Engineer: The target is a DUF4259 domain-containing protein from Planctomycetia, possibly a single domain of it.

Its sequence: MGYWGVKSYEEDDADFALDAGFERVHGAVYLQLMDDRDPTPLEEVQRRLADRRTLAAALNALANEFQGRPLEEYDDDQRISYCGVVVRHVECGVVPPRAVRDRALRWLQEETVEWDDPAARRRRLAWEIELLRRTAVVEIEEDTAPLPDADAPASESSRRE

The starting 81-residue minibinder: GLEDLLEYLTPEEAEAIRFVMERIGIEYFQERVRRVLRDYARYQRGEVDPNSFEGIAIRIKNRKLIEKALYILAEWLAKNQ

The predicted pose of the binder on its target:
Amino acid sequence: MGYWGVKSYEEDDADFALDAGFERVHGAVYLQLMDDRDPTPLEEVQRRLADRRTLAAALNALANEFQGRPLEEYDDDQRISYCGVVVRHVECGVVPPRAVRDRALRWLQEETVEWDDPAARRRRLAWEIELLRRTAVVEIEEDTAPLPDADAPASESSRRE
Amino acid sequence: GLEDLLEYLTPEEAEAIRFVMERIGIEYFQERVRRVLRDYARYQRGEVDPNSFEGIAIRIKNRKLIEKALYILAEWLAKNQ
Repeated sequence: MGYWGVKSYEEDDADFALDAGFERVHGAVYLQLMDDRDPTPLEEVQRRLADRRTLAAALNALANEFQGRPLEEYDDDQRISYCGVVVRHVECGVVPPRAVRDRALRWLQEETVEWDDPAARRRRLAWEIELLRRTAVVEIEEDTAPLPDADAPASESSRRE
Repeated sequence: GLEDLLEYLTPEEAEAIRFVMERIGIEYFQERVRRVLRDYARYQRGEVDPNSFEGIAIRIKNRKLIEKALYILAEWLAKNQ
């Protein structure tokens, strides 16, 4: 797993899932803002475009990356990726479904992963836990309903990406 | 294979990709890298309109992959050199 920082979304799978989710929901708008010939900073793009739809799409992209493994069977790194997607959306002002927030909060509280800089991770982890604890939640029943898989022939390509 | 795809990158970029591919043995990650680089190779051969949304997406995904790989390699070197 390729981590480059102590934030839960500063790793390869969460970053990929976020990118896939924003592209899935916003398409051309996302791609134009991200265009390397006239880029808007990634943090700003995410803040402008994040919503409950991008949250759902990103979590679905993550599930597809993990080949449909049941959430209860996610390993420690997969749990961090899930939490990273949720934390980033809450940072951007998205109000998550209760079940999604509760799962991410629980998994952050249960983390036992060793980190290269454990003191820095502990400080960041505490901040992420508090962020999720204080956020409002939505009580809708569709908390994890995935967007339809628009690339059914490319389900093979999703595993290849 | 991978080396054929790396010909479309600078030597520095190719080295970073080799590094992450050798260290991250997870099959779905490696296939994701190959797909990004295959699309970039198509782009470099002129098979994709650079102003189309497909062309924009290919460049973005390649740039993000390369920047992450360079960052990961740089961090490793700083800690192990």

Where does the binder sit?

Analyst: On a largely acidic surface that includes target D12, D13, D15, D19, E23 and E65. The target also offers nonpolar side chains at W4, F16, L31 and M34, and a loop carrying D35, D36 and R37. All structures and outcomes here are computed predictions, not measurements.

Engineer: The first round is K68M. What does that lysine do, and can methionine replace it?

Analyst: K68, on binder helix 4, rests against target W4 and forms salt bridges with D12 and D15. The predicted effect is negative. The variant cannot be placed reliably, so lost charge pairing is only a plausible cause.

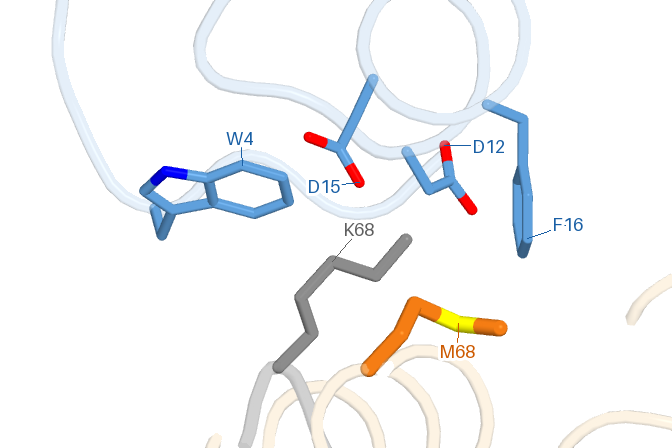
K68M near target W4, D12, D15 and F16, with the old side chain gray, the new one orange and target residues blue. Dashes in these pictures mark polar contacts in a single prediction; only those that persist from model to model count as bonds in the text.

Engineer: What about F53L, on the same helix?

Analyst: The phenylalanine lies against target A28, L31 and Q32. Leucine outperforms it in silico and enters the running best. It keeps A28 and L31, while binder I24 gains contact with target M1 and binder R32 settles against E65. A smaller hydrophobic group may let the binder seat more comfortably.

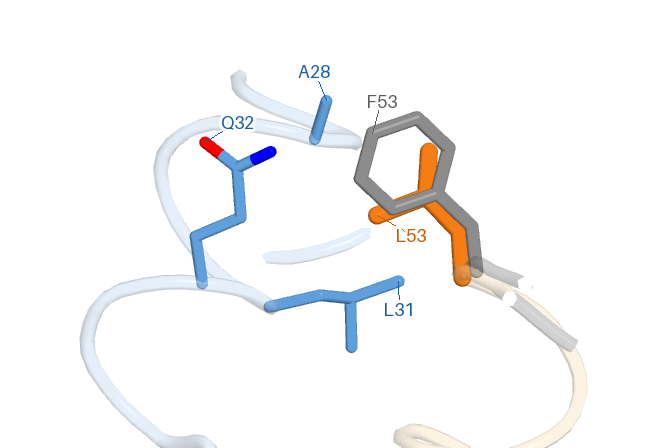
F53L beside target A28, L31 and Q32.

Engineer: And R35P, in binder helix 3?

Analyst: R35 only grazes target F16, and the mutation has a large negative predicted effect. Proline finds no lasting contact. Binder K68 gains target M1, but Y28 loses target E65 and F66, and R59 no longer lies against D36. Proline probably distorts the helix.

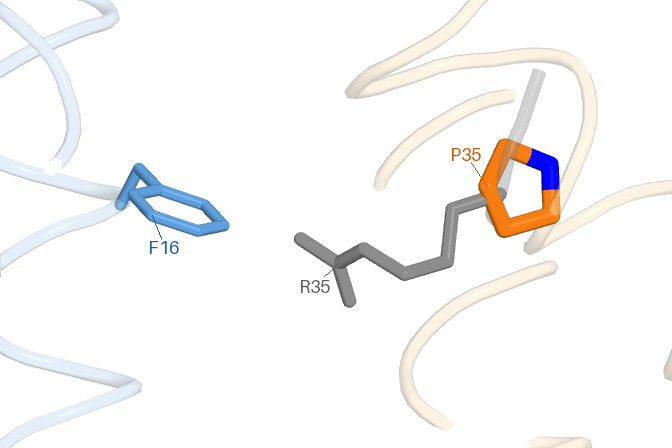
R35P with target F16.

Engineer: How does I72N fare?

Analyst: I72, on helix 4, just brushes target G2. The variant outperforms the running best by a wide margin in silico and replaces it. Asparagine is just as marginal at G2, but binder K64 now leans on target D15, and Y71 hydrogen-bonds to the backbone of target W4. The benefit may be indirect, since the local contact does not explain it.

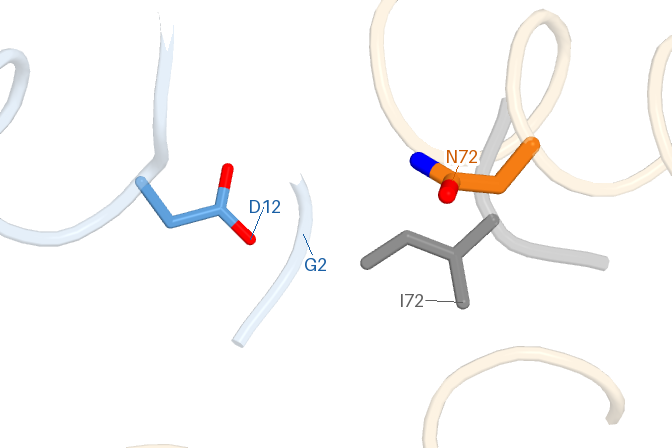
I72N near target G2 and D12.

Engineer: The next round is K64R+N72K.

Analyst: Binder K64 lies against target D15 and pairs with its charge, while N72 skims G2. The predicted effect is positive, and both mutations carry forward. R64 bridges to D15 and D19; K72 meets target M1 and hydrogen-bonds to the Y3 backbone. Binder R32 and K61 also gain salt bridges to D12 and D19, respectively. Long cationic side chains seem to suit this acidic region, though neither mutation can be credited alone.

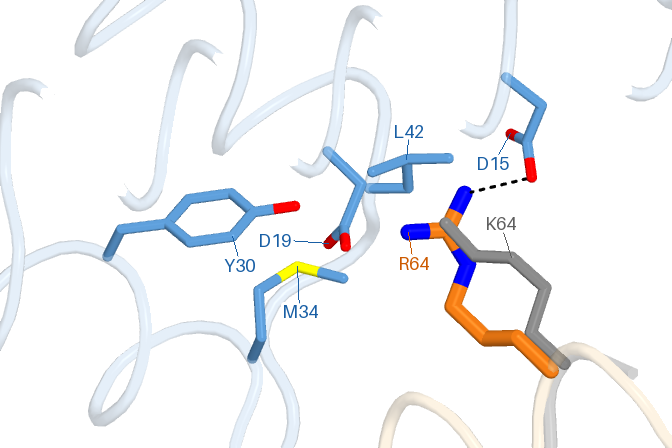
K64R among target D15, D19, Y30, M34 and L42.

Engineer: What happens with L65K, next along helix 4?

Analyst: L65 makes only faint contact with target M1. Lysine underperforms in silico, despite forming a salt bridge with target D12. Binder R32 and K68 already engage that aspartate, so more positive charge may crowd them.

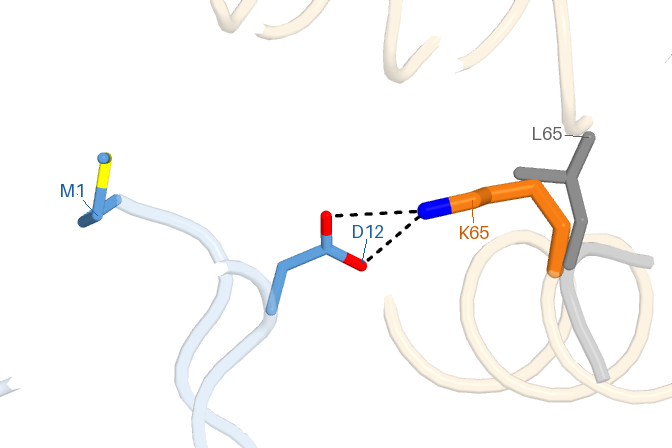
L65K beside target M1 and D12.

Engineer: And L53R?

Analyst: The leucine covers target A28 and L31. Here the predicted effect is negative. Arginine keeps those contacts and pairs with target D151, but binder R32 loses its bridge to D12. Since leucine also beats phenylalanine, this patch appears to prefer a modestly sized nonpolar group.

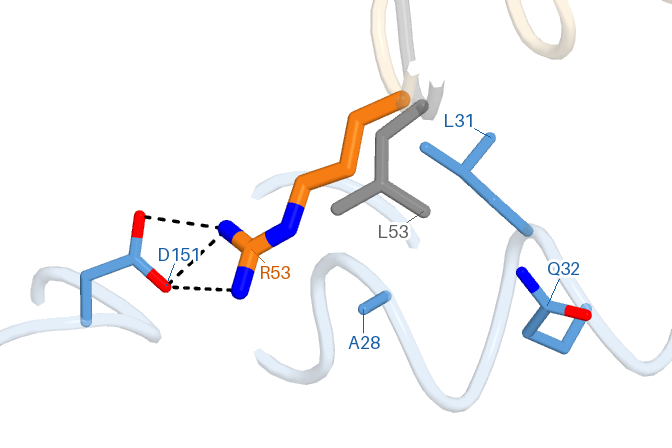
L53R with target A28, L31, Q32 and D151.

Engineer: What does I60N do?

Analyst: I60, on helix 4, sits against target M34 and D35. The predicted effect is neutral, so isoleucine stays. Asparagine retains M34. Target D12 trades its bridges with binder R32 and K68 for one with K72, which gains G2 contact but loses its Y3 hydrogen bond. These shifts may roughly cancel.

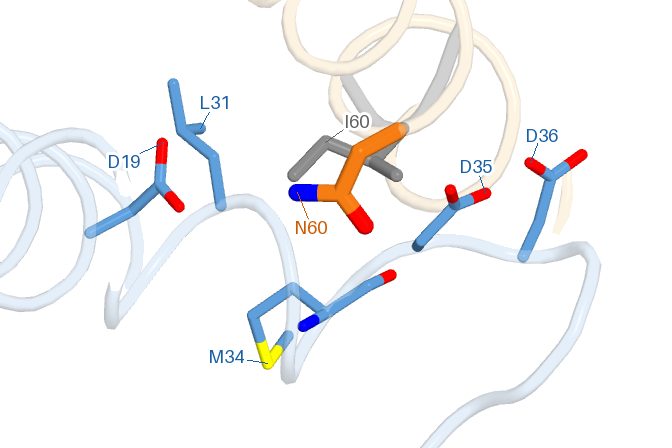
I60N among target D19, L31, M34, D35 and D36.

Engineer: How about Y28F+N51D?

Analyst: Y28, on helix 3, contacts target E65 and F66, and N51, in a binder loop, hydrogen-bonds to target R37. In silico the pair underperforms the running best. F28 touches F66 and Q67, and D51 forms a salt bridge with R37. The missing hydroxyl or added negative charge near an acidic target could be responsible, but the effects cannot be separated.

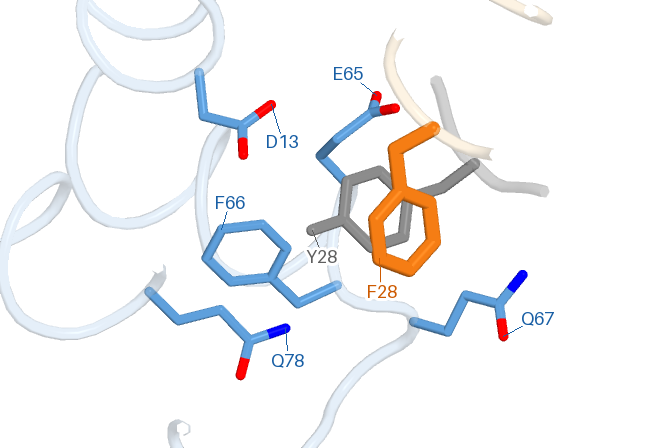
Y28F near target D13, E65, F66, Q67 and Q78.

Engineer: Next is R32H, also on helix 3.

Analyst: R32 bridges to target D12, D13 and E65, and lies along F16 and E65. The predicted effect is strongly negative. Histidine keeps only F16, and binder I24, Y28 and R35 lose contacts too. Shorter and mostly uncharged, it probably cannot span that acidic cluster.

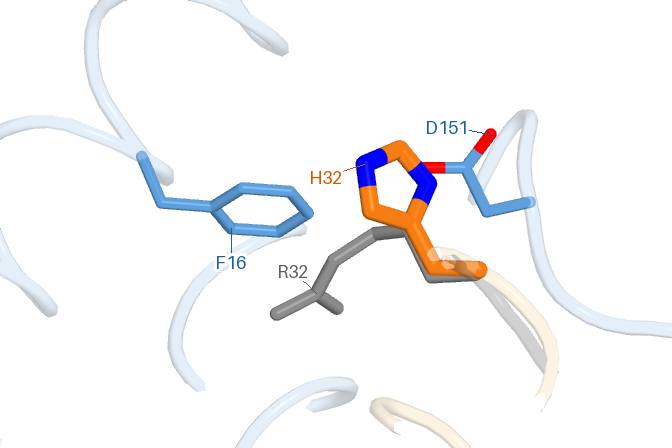
R32H near target F16 and D151, with the old binder laid onto the new pose.

Engineer: And K61H, on helix 4?

Analyst: K61 pairs with target D19 and E23. This variant underperforms in silico. Histidine offers only a hydrogen bond to E23, and contacts shift elsewhere, with binder I60 replacing L53 against target L31. Lysine's charge and reach likely both matter.

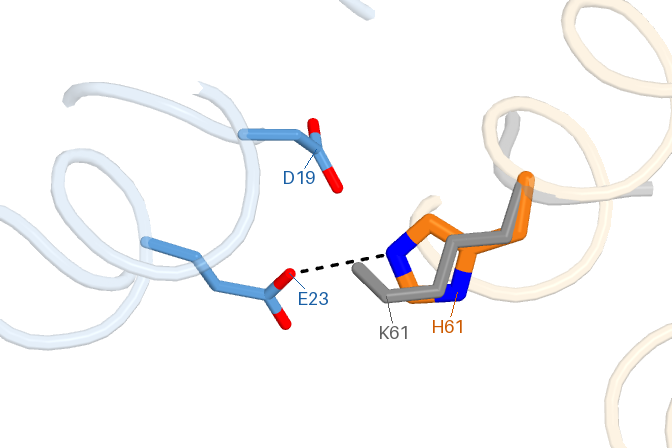
K61H beside target D19 and E23.

Engineer: What comes of F29W?

Analyst: F29, on helix 3, rests on target M1 and D12. The mutation's predicted effect is negative. Tryptophan keeps both and adds a hydrogen bond to D12, yet binder R32 loses its bridge to D12, as does R35 to target E65. The larger ring may disturb those neighboring charge pairs.

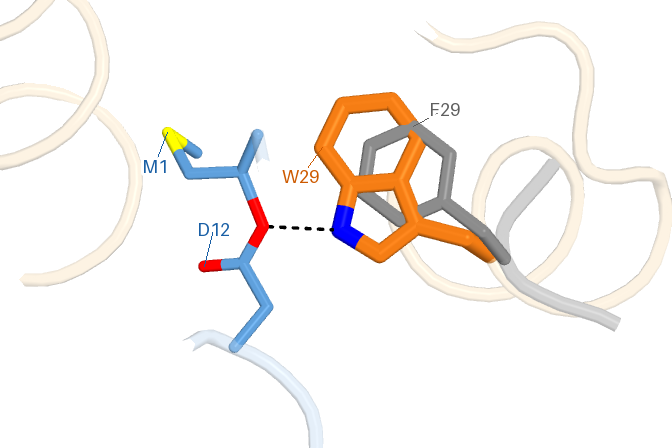
F29W with target M1 and D12.

Engineer: What about K68Y?

Analyst: In the running best, K68 touches target M1 and W4 and bridges to D12 and D15. Tyrosine underperforms severely in silico, and its modelled placement is too uncertain to assign contacts. Together with the methionine result, this suggests that the position needs its positive charge.

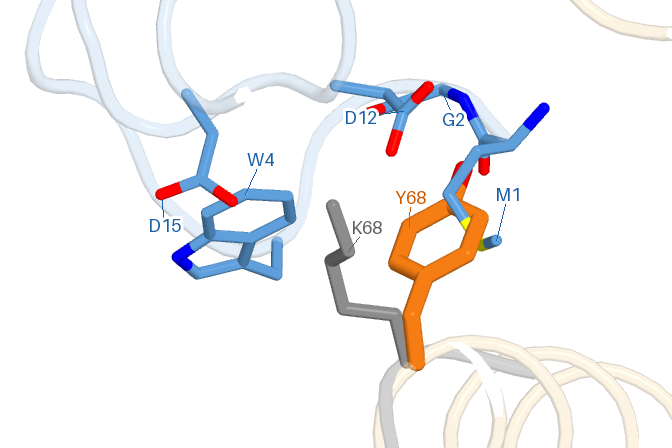
K68Y near target M1, G2, W4, D12 and D15, with the variant laid onto the earlier design's pose.

Engineer: And P50Y, in the binder loop before helix 4?

Analyst: P50 hardly reaches target R37. A large negative effect is predicted. Tyrosine lies against R37, while binder R59 loses its own packing there. The ring may displace R59, or the loop may depend on proline's rigidity.

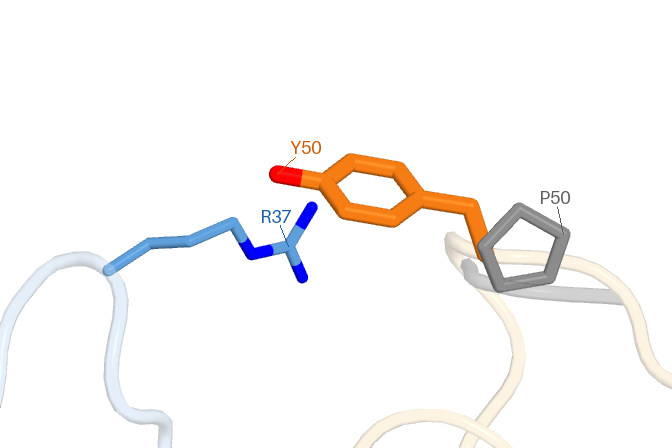
P50Y beside target R37.

Engineer: How does the round with R63Y go?

Analyst: R63, on helix 4, leans on target D36. The variant heavily underperforms the running best in silico. Tyrosine still touches D36, but binder K61 and K68 lose their bridges to D19 and D12, respectively. Arginine's charge may help position the helix even without a salt bridge of its own.

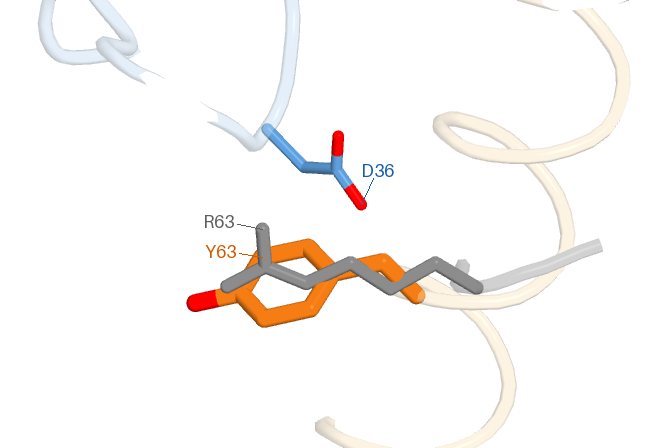
R63Y with target D36.

Engineer: Which design is best overall?

Analyst: The one carrying F53L+K64R+I72K, with position 72 reached by way of asparagine. It far outperforms the start in silico, and its interface is predicted with confidence.

Its sequence: GLEDLLEYLTPEEAEAIRFVMERIGIEYFQERVRRVLRDYARYQRGEVDPNSLEGIAIRIKNRRLIEKALYKLAEWLAKNQ

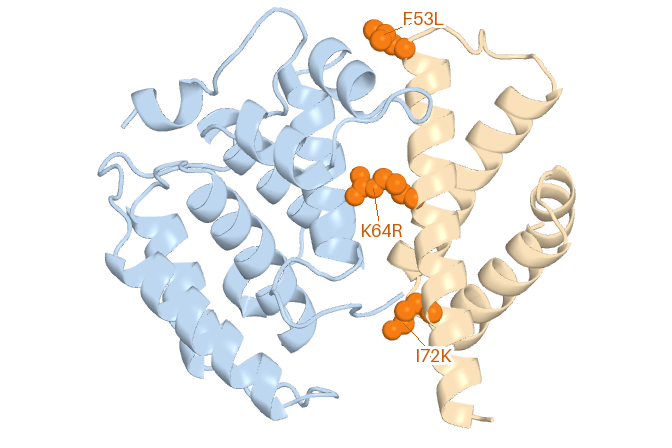
The whole final complex, with the target pale blue, the binder pale orange and side chains that differ from the start as orange spheres.

Engineer: So what does this target want from a binder?

Analyst: The predictions favor long, positive side chains on helices 3 and 4 facing the target's acids: R32 at D12, D13 and E65; K61 at D19 and E23; R64 at D15 and D19; K68 at D12 and D15; and R63 beside D36. They also favor a compact hydrophobic residue at binder position 53 against target A28 and L31, and a polar or cationic one at 72, near the target's N-terminus. Position 60 tolerates asparagine.

They disfavor swapping those positive anchors for neutral or aromatic residues, putting proline into helix 3 at 35, and adding bulk at 29 or 50. Extra positive charge at 53 or 65 is disfavored too, even though it makes a new salt bridge, so each charge has to suit its own position.